The surface this nanobody covers on the ribonuclease P protein component of Clostridium novyi spans helices, strands and the loops beside them. It is rich in lysine and arginine, with aromatic and small polar side chains among the charges.

Target sequence: MKKNERIRKNIEFRRVYRRGKSYSNSLLVLYVFKNNNNVDTSRVGISVSKKVGNSVVRSRVKRLISESYRLNCSNIKEKYDLVFVARNKSKDKTYKEIEGSVTNLLKRAGLYN

Starting nanobody: EVQLQASGGGLVQPGGSLRLSCAASGISLSDYESSWYRQAPGKQREVVATIYIDGLTSYQDSVEGRFTISRDMAKNTVYLQMNSLKPEDTAVYFCNAEALFDADEDYWGQGTQVTVSS

In silico complex, binder last:
């Protein structure tokens, strides 16, 4: 995922979860905020709590979410900030299970063109 | 300075109830994911209940239906209502607040002992 398509600053994460809408399933929560300042793109932040596991487990879960979005975002609406938050049950899941959770939330949020 | 002050523990009989409180200062809990953990003697600390920033809740299977996590934003306090207590709930309970944007930014309260015995 390109650096300009990633949310990295805490103030930007806070804006999304404070002002955006949330959607959830058993594995993930997705916060969605319209950000008209984005130029021809949408941005993604990923948060994985210590409750999910140690640093190795958290890095794996974060990578699975990132790859799921990257491979399923070609038809996503522009000018959004998205924050995915891993729930505890995500720690033991396969790529396909995480991918299903990501695409489910993107669809429910109405983010596909 | 950030402080989480946990209270409300005690000795109760099986089937009894307790309400734990965790008052925060130095942060607003509306920006944090709040949890209650417990640690029984000789066991690893485990999460029992979480309230997410948007108000969704999650519970360990063994306590679901008996415990309720909640918060009062006016008092900047998170609670754990524990009903139908069992001896296996005996543990030191800790509250925790974790930043959404940085899992390494978290804060812990001191433990409060809950003892369930006949």
């Amino acid at each position: 995922m390109k650096k300009n398509e990633r949310i990295r600053k805490n103030i930007e994460f806070r804006r999304v979860y404070r002002r955006g809408k949330s959607y959830s399933n058993s594995l993930l929560v997705l916060y969605v905020f319209k950000n008209n300042n984005n130029v021809d793109t949408s941005r993604v932040g990923i948060s994985v709590s210590k409750k999910v596991g140690n640093s190795v487990v958290r890095s794996r879960v974060k990578r699975l979410i990132s790859e799921s979005y990257r491979l399923n975002c070609s038809n996503i609406k522009e000018k959004y900030d998205l924050v995915f938050v891993a729930r505890n049950k995500s720690k033991d899941k396969t790529y396909k299970e995480i991918e299903g959770s990501v695409t489910n939330l993107l669809k429910r949020a109405g983010l596909y063109n | 300075e950030v402080q989480l002050q946990a209270s409300g523990g005690g000795l109760v009989q099986p089937g009894g109830s307790l309400r734990l409180s965790c008052a925060a200062s130095g942060i607003s809990l509306s920006d944090y994911e709040s949890s209650w953990y417990r640690q029984a003697p000789g066991k690893q600390r485990e999460v029992v209940a979480t309230i997410y920033i948007d108000g969704l809740t999650s519970y360990q299977d063994s306590v679901e239906g008996r415990f309720t996590i909640s918060r009062d934003m006016a008092k900047n306090t998170v609670y754990l209502q524990m009903n139908s207590l069992k001896p296996e709930d005996t543990a030191v309970y800790f509250c925790n607040a974790e930043a959404l944007f940085d899992a390494d930014e978290d804060y812990w309260g001191q433990g409060t002992q809950v003892t369930v015995s006949s």

All structures and binding effects here come from computation, not from measurement. Numbering is sequential along each chain, with no antibody scheme, and residues belong to the binder unless assigned to the target. Each design is built on and compared with the template, the best design so far, initially the starting nanobody.

The first design combines T50N in CDR2 with D106P in CDR3. T50 rests against target K51, and D106 forms a salt bridge with target K50. In this variant, predicted binding is weaker than in the template. No reliable bound structure emerges, though losing a charge pair and stiffening the loop are plausible costs.

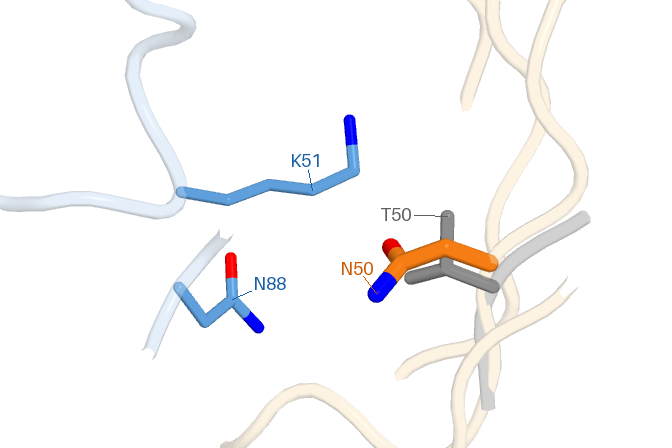
T50N near target K51 and N88, with the old side chain gray, the new one orange and target residues blue. Throughout, dashed lines are the polar contacts of just the one model drawn; the text goes by what most predictions agree on, which may be fewer bonds.

I53P and D54N change CDR2 residues lying against target Y17 and Y31, respectively. Following these mutations, the binder is expected to hold about as tightly as the template, which stays. P53 still meets target Y17, and N54 adds hydrogen bonds to target S22 and Y31, without net benefit.

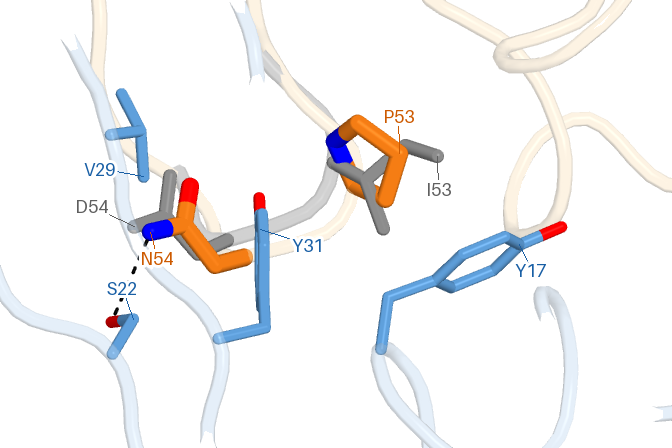
I53P and D54N with target Y17, S22 and Y31.

D31Q and S35M both fall in CDR1. D31 hydrogen-bonds to target Y17 and pairs with target R18, while S35 hydrogen-bonds to target K51. After these mutations, computed affinity is about the same, and neither is kept. Q31 only grazes its partners, but M35 and Y52 lean on target K51, perhaps compensating.

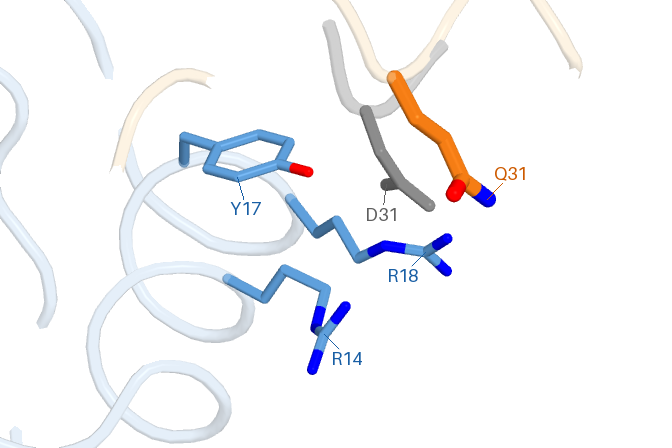
D31Q with target R14, Y17 and R18.

Y52F removes the hydroxyl from a CDR2 tyrosine that just brushes target R87 and N88. In this variant, modelled binding is weaker. The complex cannot be placed with confidence, and such faint original contacts do not explain the loss.

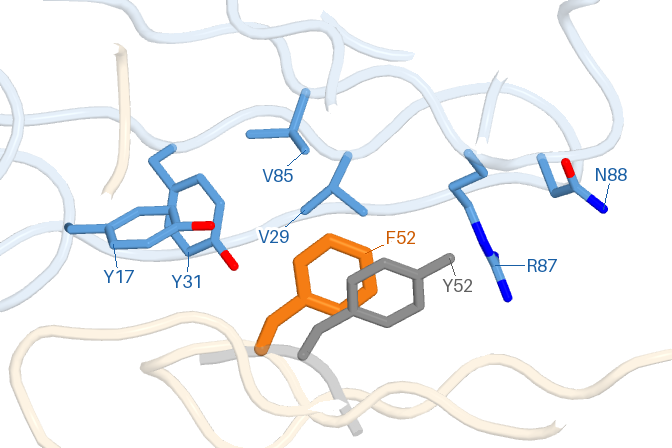
Y52F with target V85, R87 and N88.

D31T replaces the aspartate facing target Y17 and R18, while D104W replaces a CDR3 aspartate paired with target K50. Following these mutations, the binder is predicted to bind far more tightly, and it becomes the template. T31 sits against target Y17 and R18, W104 against target K50 and R58, and L100 gains a backbone hydrogen bond to target Y17. Improved packing may outweigh the lost salt bridges, but neither mutation can be credited alone.

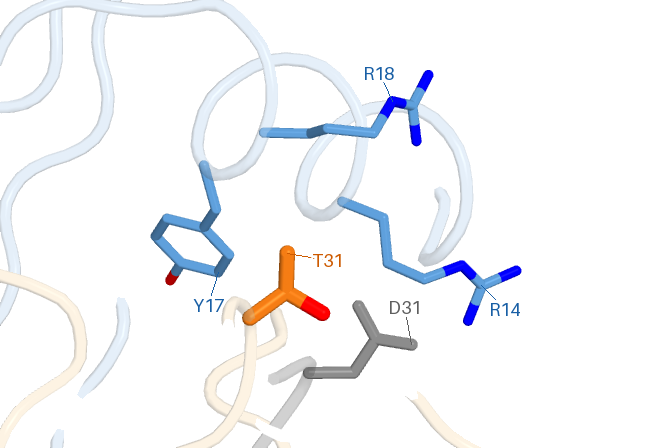
D31T with target R14, Y17 and R18.

F101I alters a CDR3 residue whose ring lies against target N10, F13 and R14. After this mutation, predicted affinity is far lower. I101 keeps target N10 and F13 but misses target R14, and L100 loses its backbone hydrogen bond to target S47. A flat ring probably fits this helix better than a branched side chain.

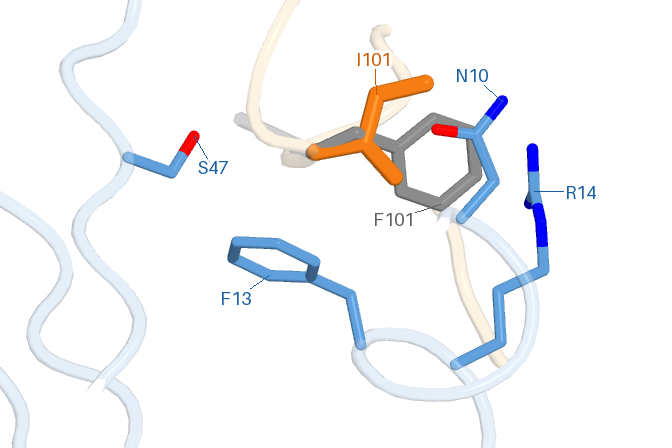
F101I with target N10, F13 and R14.

S58D changes a CDR2 serine with no lasting target contact, and W104D removes the tryptophan from target K50 and R58. In this variant, computed binding is stronger, so both mutations enter the template. D58 forms a salt bridge with target R87, the restored D104 hydrogen-bonds to target S47, and Y52 engages target K51. Added negative charge probably suits this basic surface, though the two effects are not separated.

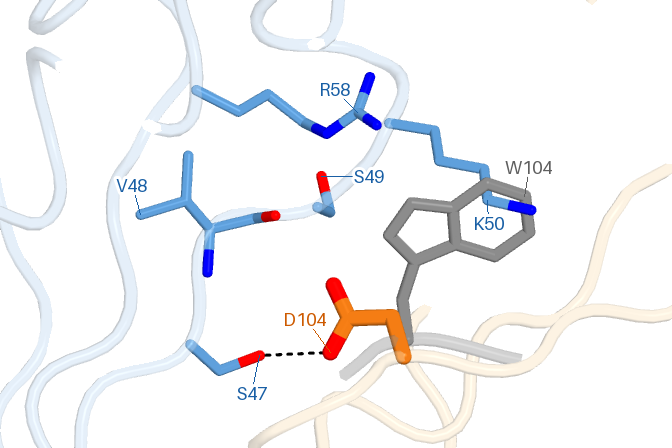
W104D with target S47, K50 and R58.

Next come Y32L and D102N. Y32 in CDR1 skims target R14, while D102 in CDR3 touches target F13 and pairs with target R8 and K62. Following these mutations, the binder is expected to bind about as tightly, and the template stands. L32 finds no steady partner and N102 keeps only target F13. The contacts do not explain why losing the salt bridges is tolerated.

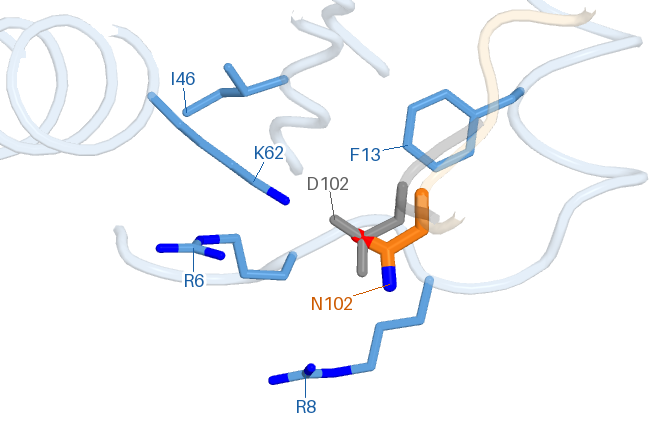
D102N with target R8, F13 and K62.

Y52D and D58Q move a negative charge along CDR2. Y52 now touches target K51, V85, R87 and N88, and D58 pairs with target R87. After these mutations, modelled affinity is far lower. No trustworthy arrangement results; removing both ring packing and a salt bridge may leave this loop poorly anchored.

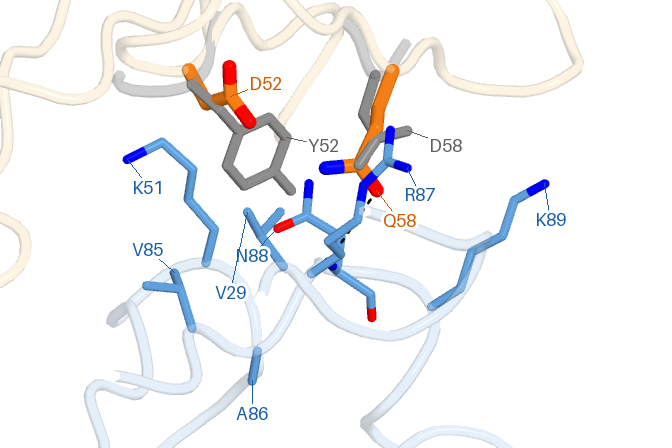
Y52D and D58Q with target K51, V85, R87 and N88.

I53P returns alone, replacing the isoleucine on target Y17. In this variant, predicted binding is weaker. Proline keeps that contact, but Y52 slips off target R87 and F101 loses its backbone hydrogen bond to target S47. Proline may shift the binder's seating, a cost that D54N or the earlier template could have masked.

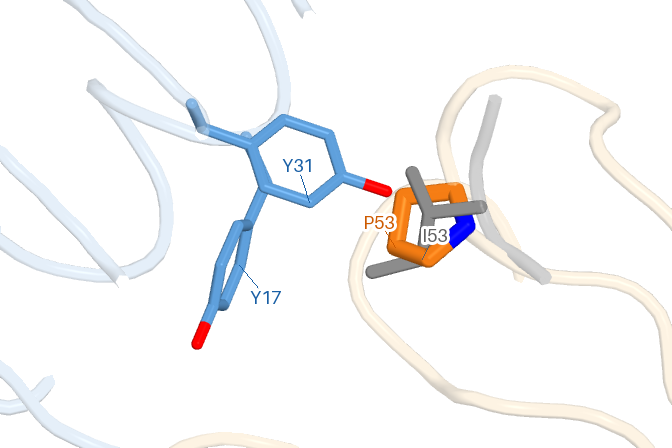
I53P with target Y17 and Y31.

E33S and D102Q remove two acids: E33 in CDR1 pairs with target K51 and hydrogen-bonds to target S49, and D102 pairs with target R8 and K62. Following these mutations, the binder is predicted to hold less tightly. S33 scarcely reaches target K51, and Q102 retains only target F13. Since an earlier design tolerates neutral N102, E33S is the likelier cause, though it is not isolated.

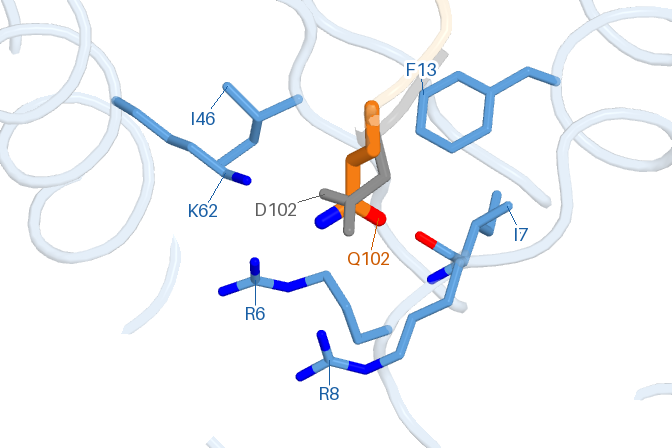
D102Q with target R8, F13 and K62.

T50Q and D54M replace the threonine on target K51 and the aspartate hydrogen-bonded to target S22 and Y31. After these mutations, computed affinity is lower. Q50 reaches target N88 and M54 reaches target V29, but the hydrogen bond to target S22 disappears and Y52 leaves target K51. The longer side chains may disturb their neighbours.

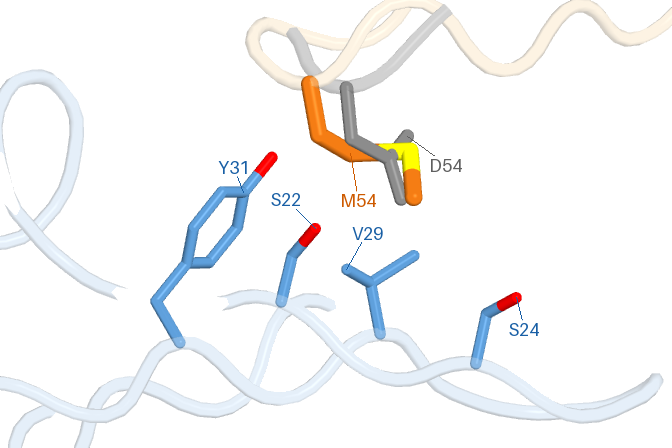
D54M with target S22, V29 and Y31.

E33R reverses the charge facing target K51, and L100S shortens the CDR3 leucine lying on target Y17, S49 and V85. In this variant, modelled binding is far weaker. R33 hydrogen-bonds to target S47 instead, and S100 keeps only target Y17. Charge repulsion and lost hydrophobic contact could both contribute.

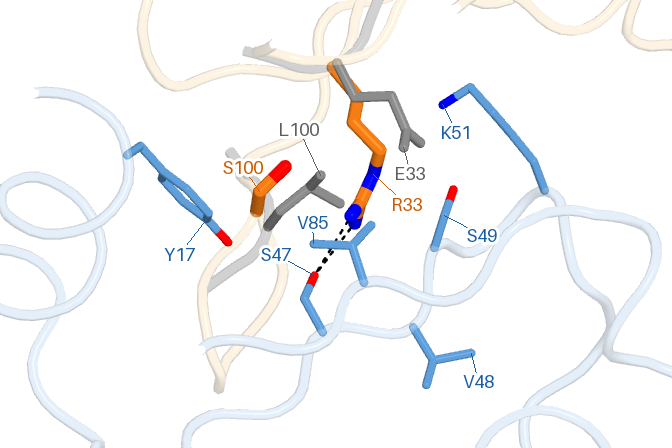
E33R and L100S with target Y17, S47, K51 and V85.

E98N shortens and neutralizes a CDR3 glutamate that touches target S49 and hydrogen-bonds to the backbone of target K50. Following this mutation, the binder is expected to bind more tightly, and it becomes the template. N98 touches only target S49, but Y37 gains a hydrogen bond to the backbone of target K51, and Y52 gains one to target N88. The glutamate has no salt bridge in the outgoing template, so trimming it may cost little while letting other residues settle.

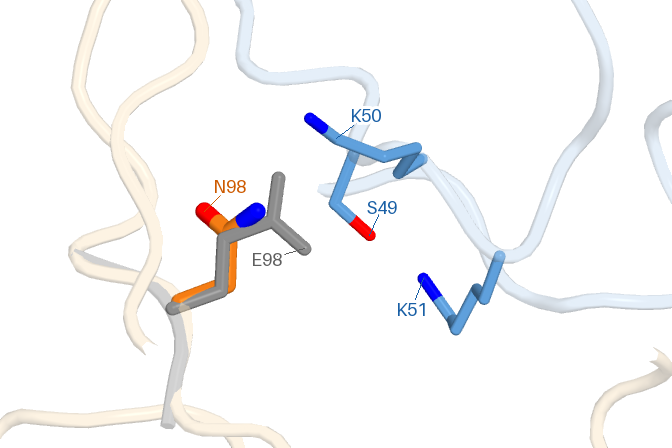
E98N with target S49, K50 and K51.

L100F and F101I move the aromatic ring back one position. L100 lies on target Y17 and V85, and F101 on target N10, F13 and R14. After these mutations, predicted affinity is lower. F100 keeps the leucine's packing partners, but I101 misses target R14, and both lose their backbone hydrogen bonds to target S47. A ring next door apparently cannot replace the one at 101.

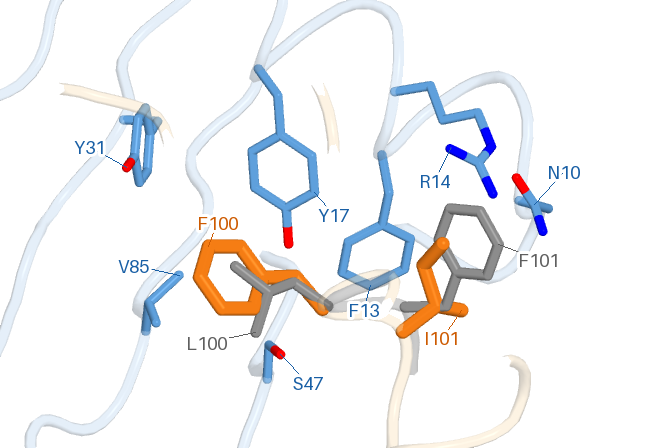
L100F and F101I with target F13, Y17, S47 and V85.

L100G and F101Y strip the side chain from target Y17 and V85 and add a hydroxyl to the ring on target F13. In this variant, computed binding is weaker. G100 makes only glancing contact, while Y101 hydrogen-bonds to target R8, which D102 releases. Without leucine, the loop probably rearranges.

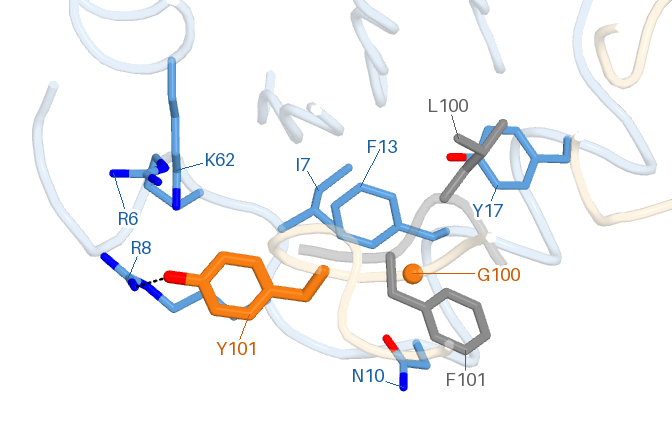
L100G and F101Y with target R8, N10, F13 and Y17.

F101Y alone modifies the ring against target N10, F13 and R14. Following this mutation, the binder is predicted to hold about as tightly as the template, which is retained. Y101 reproduces the phenylalanine's contacts, pointing to L100G as the source of the preceding loss.

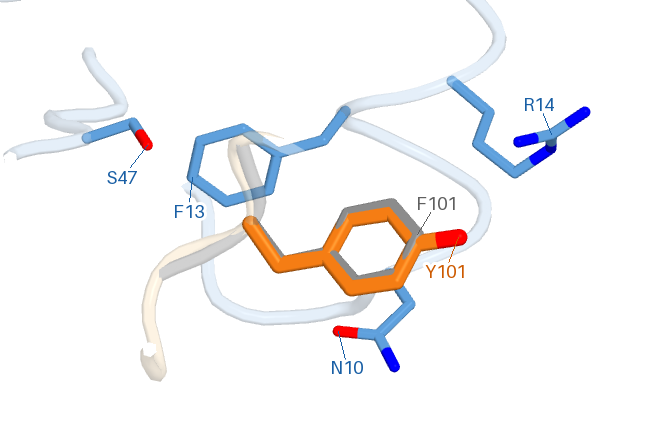
F101Y with target N10, F13, R14 and S47.

D58K reverses the charge paired with target R87, and F101V takes the ring away from target N10, F13 and R14. After these mutations, modelled affinity is far lower. The bound structure is too uncertain to read, but repulsion and lost aromatic packing are both likely.

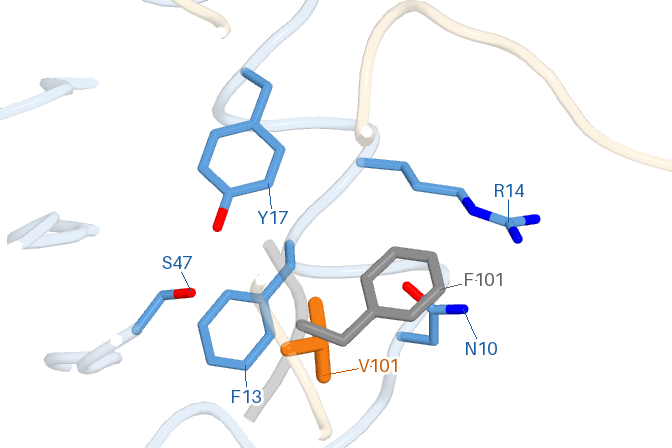
F101V with target N10, F13 and R14.

The best design overall is the template carrying D31T, S58D and E98N, predicted to bind far better than the starting nanobody.

Its sequence: EVQLQASGGGLVQPGGSLRLSCAASGISLSTYESSWYRQAPGKQREVVATIYIDGLTDYQDSVEGRFTISRDMAKNTVYLQMNSLKPEDTAVYFCNANALFDADEDYWGQGTQVTVSS

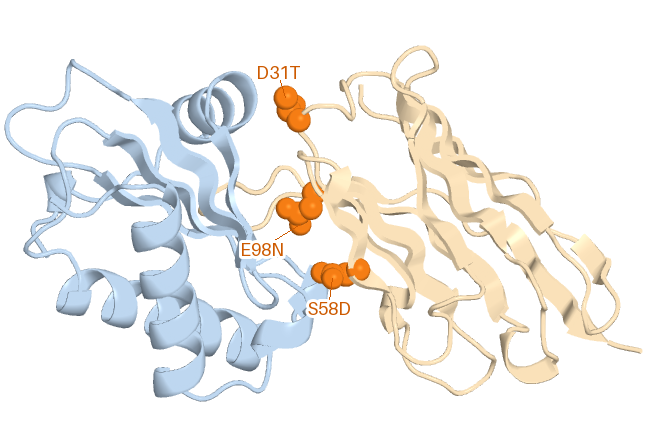
The final complex, with the target pale blue, the binder pale orange and side chains that differ from the start as orange spheres.

Against this target, the predictions favor a hydrophobic centre bordered by well-placed acids. In CDR3, they favor leucine at 100 on target Y17 and V85, and phenylalanine or tyrosine at 101 on target N10, F13 and R14, with both backbones hydrogen-bonded to target S47. In CDR2, they favor tyrosine at 52, spanning target K51, V85, R87 and N88, and isoleucine at 53 on target Y17. The best predicted design sets E33 against target K51, D58 against target R87, and D104 and D106 against target K50, although none of these acids is tested alone. Charge is not needed everywhere: small neutral polar residues serve at 31 and 98, and the acid at 102 appears dispensable. The predictions disfavor branched aliphatic residues at 101, very small ones at 100 and, in the improved binder, proline at 53, as well as designs with positive charge at 33 or 58.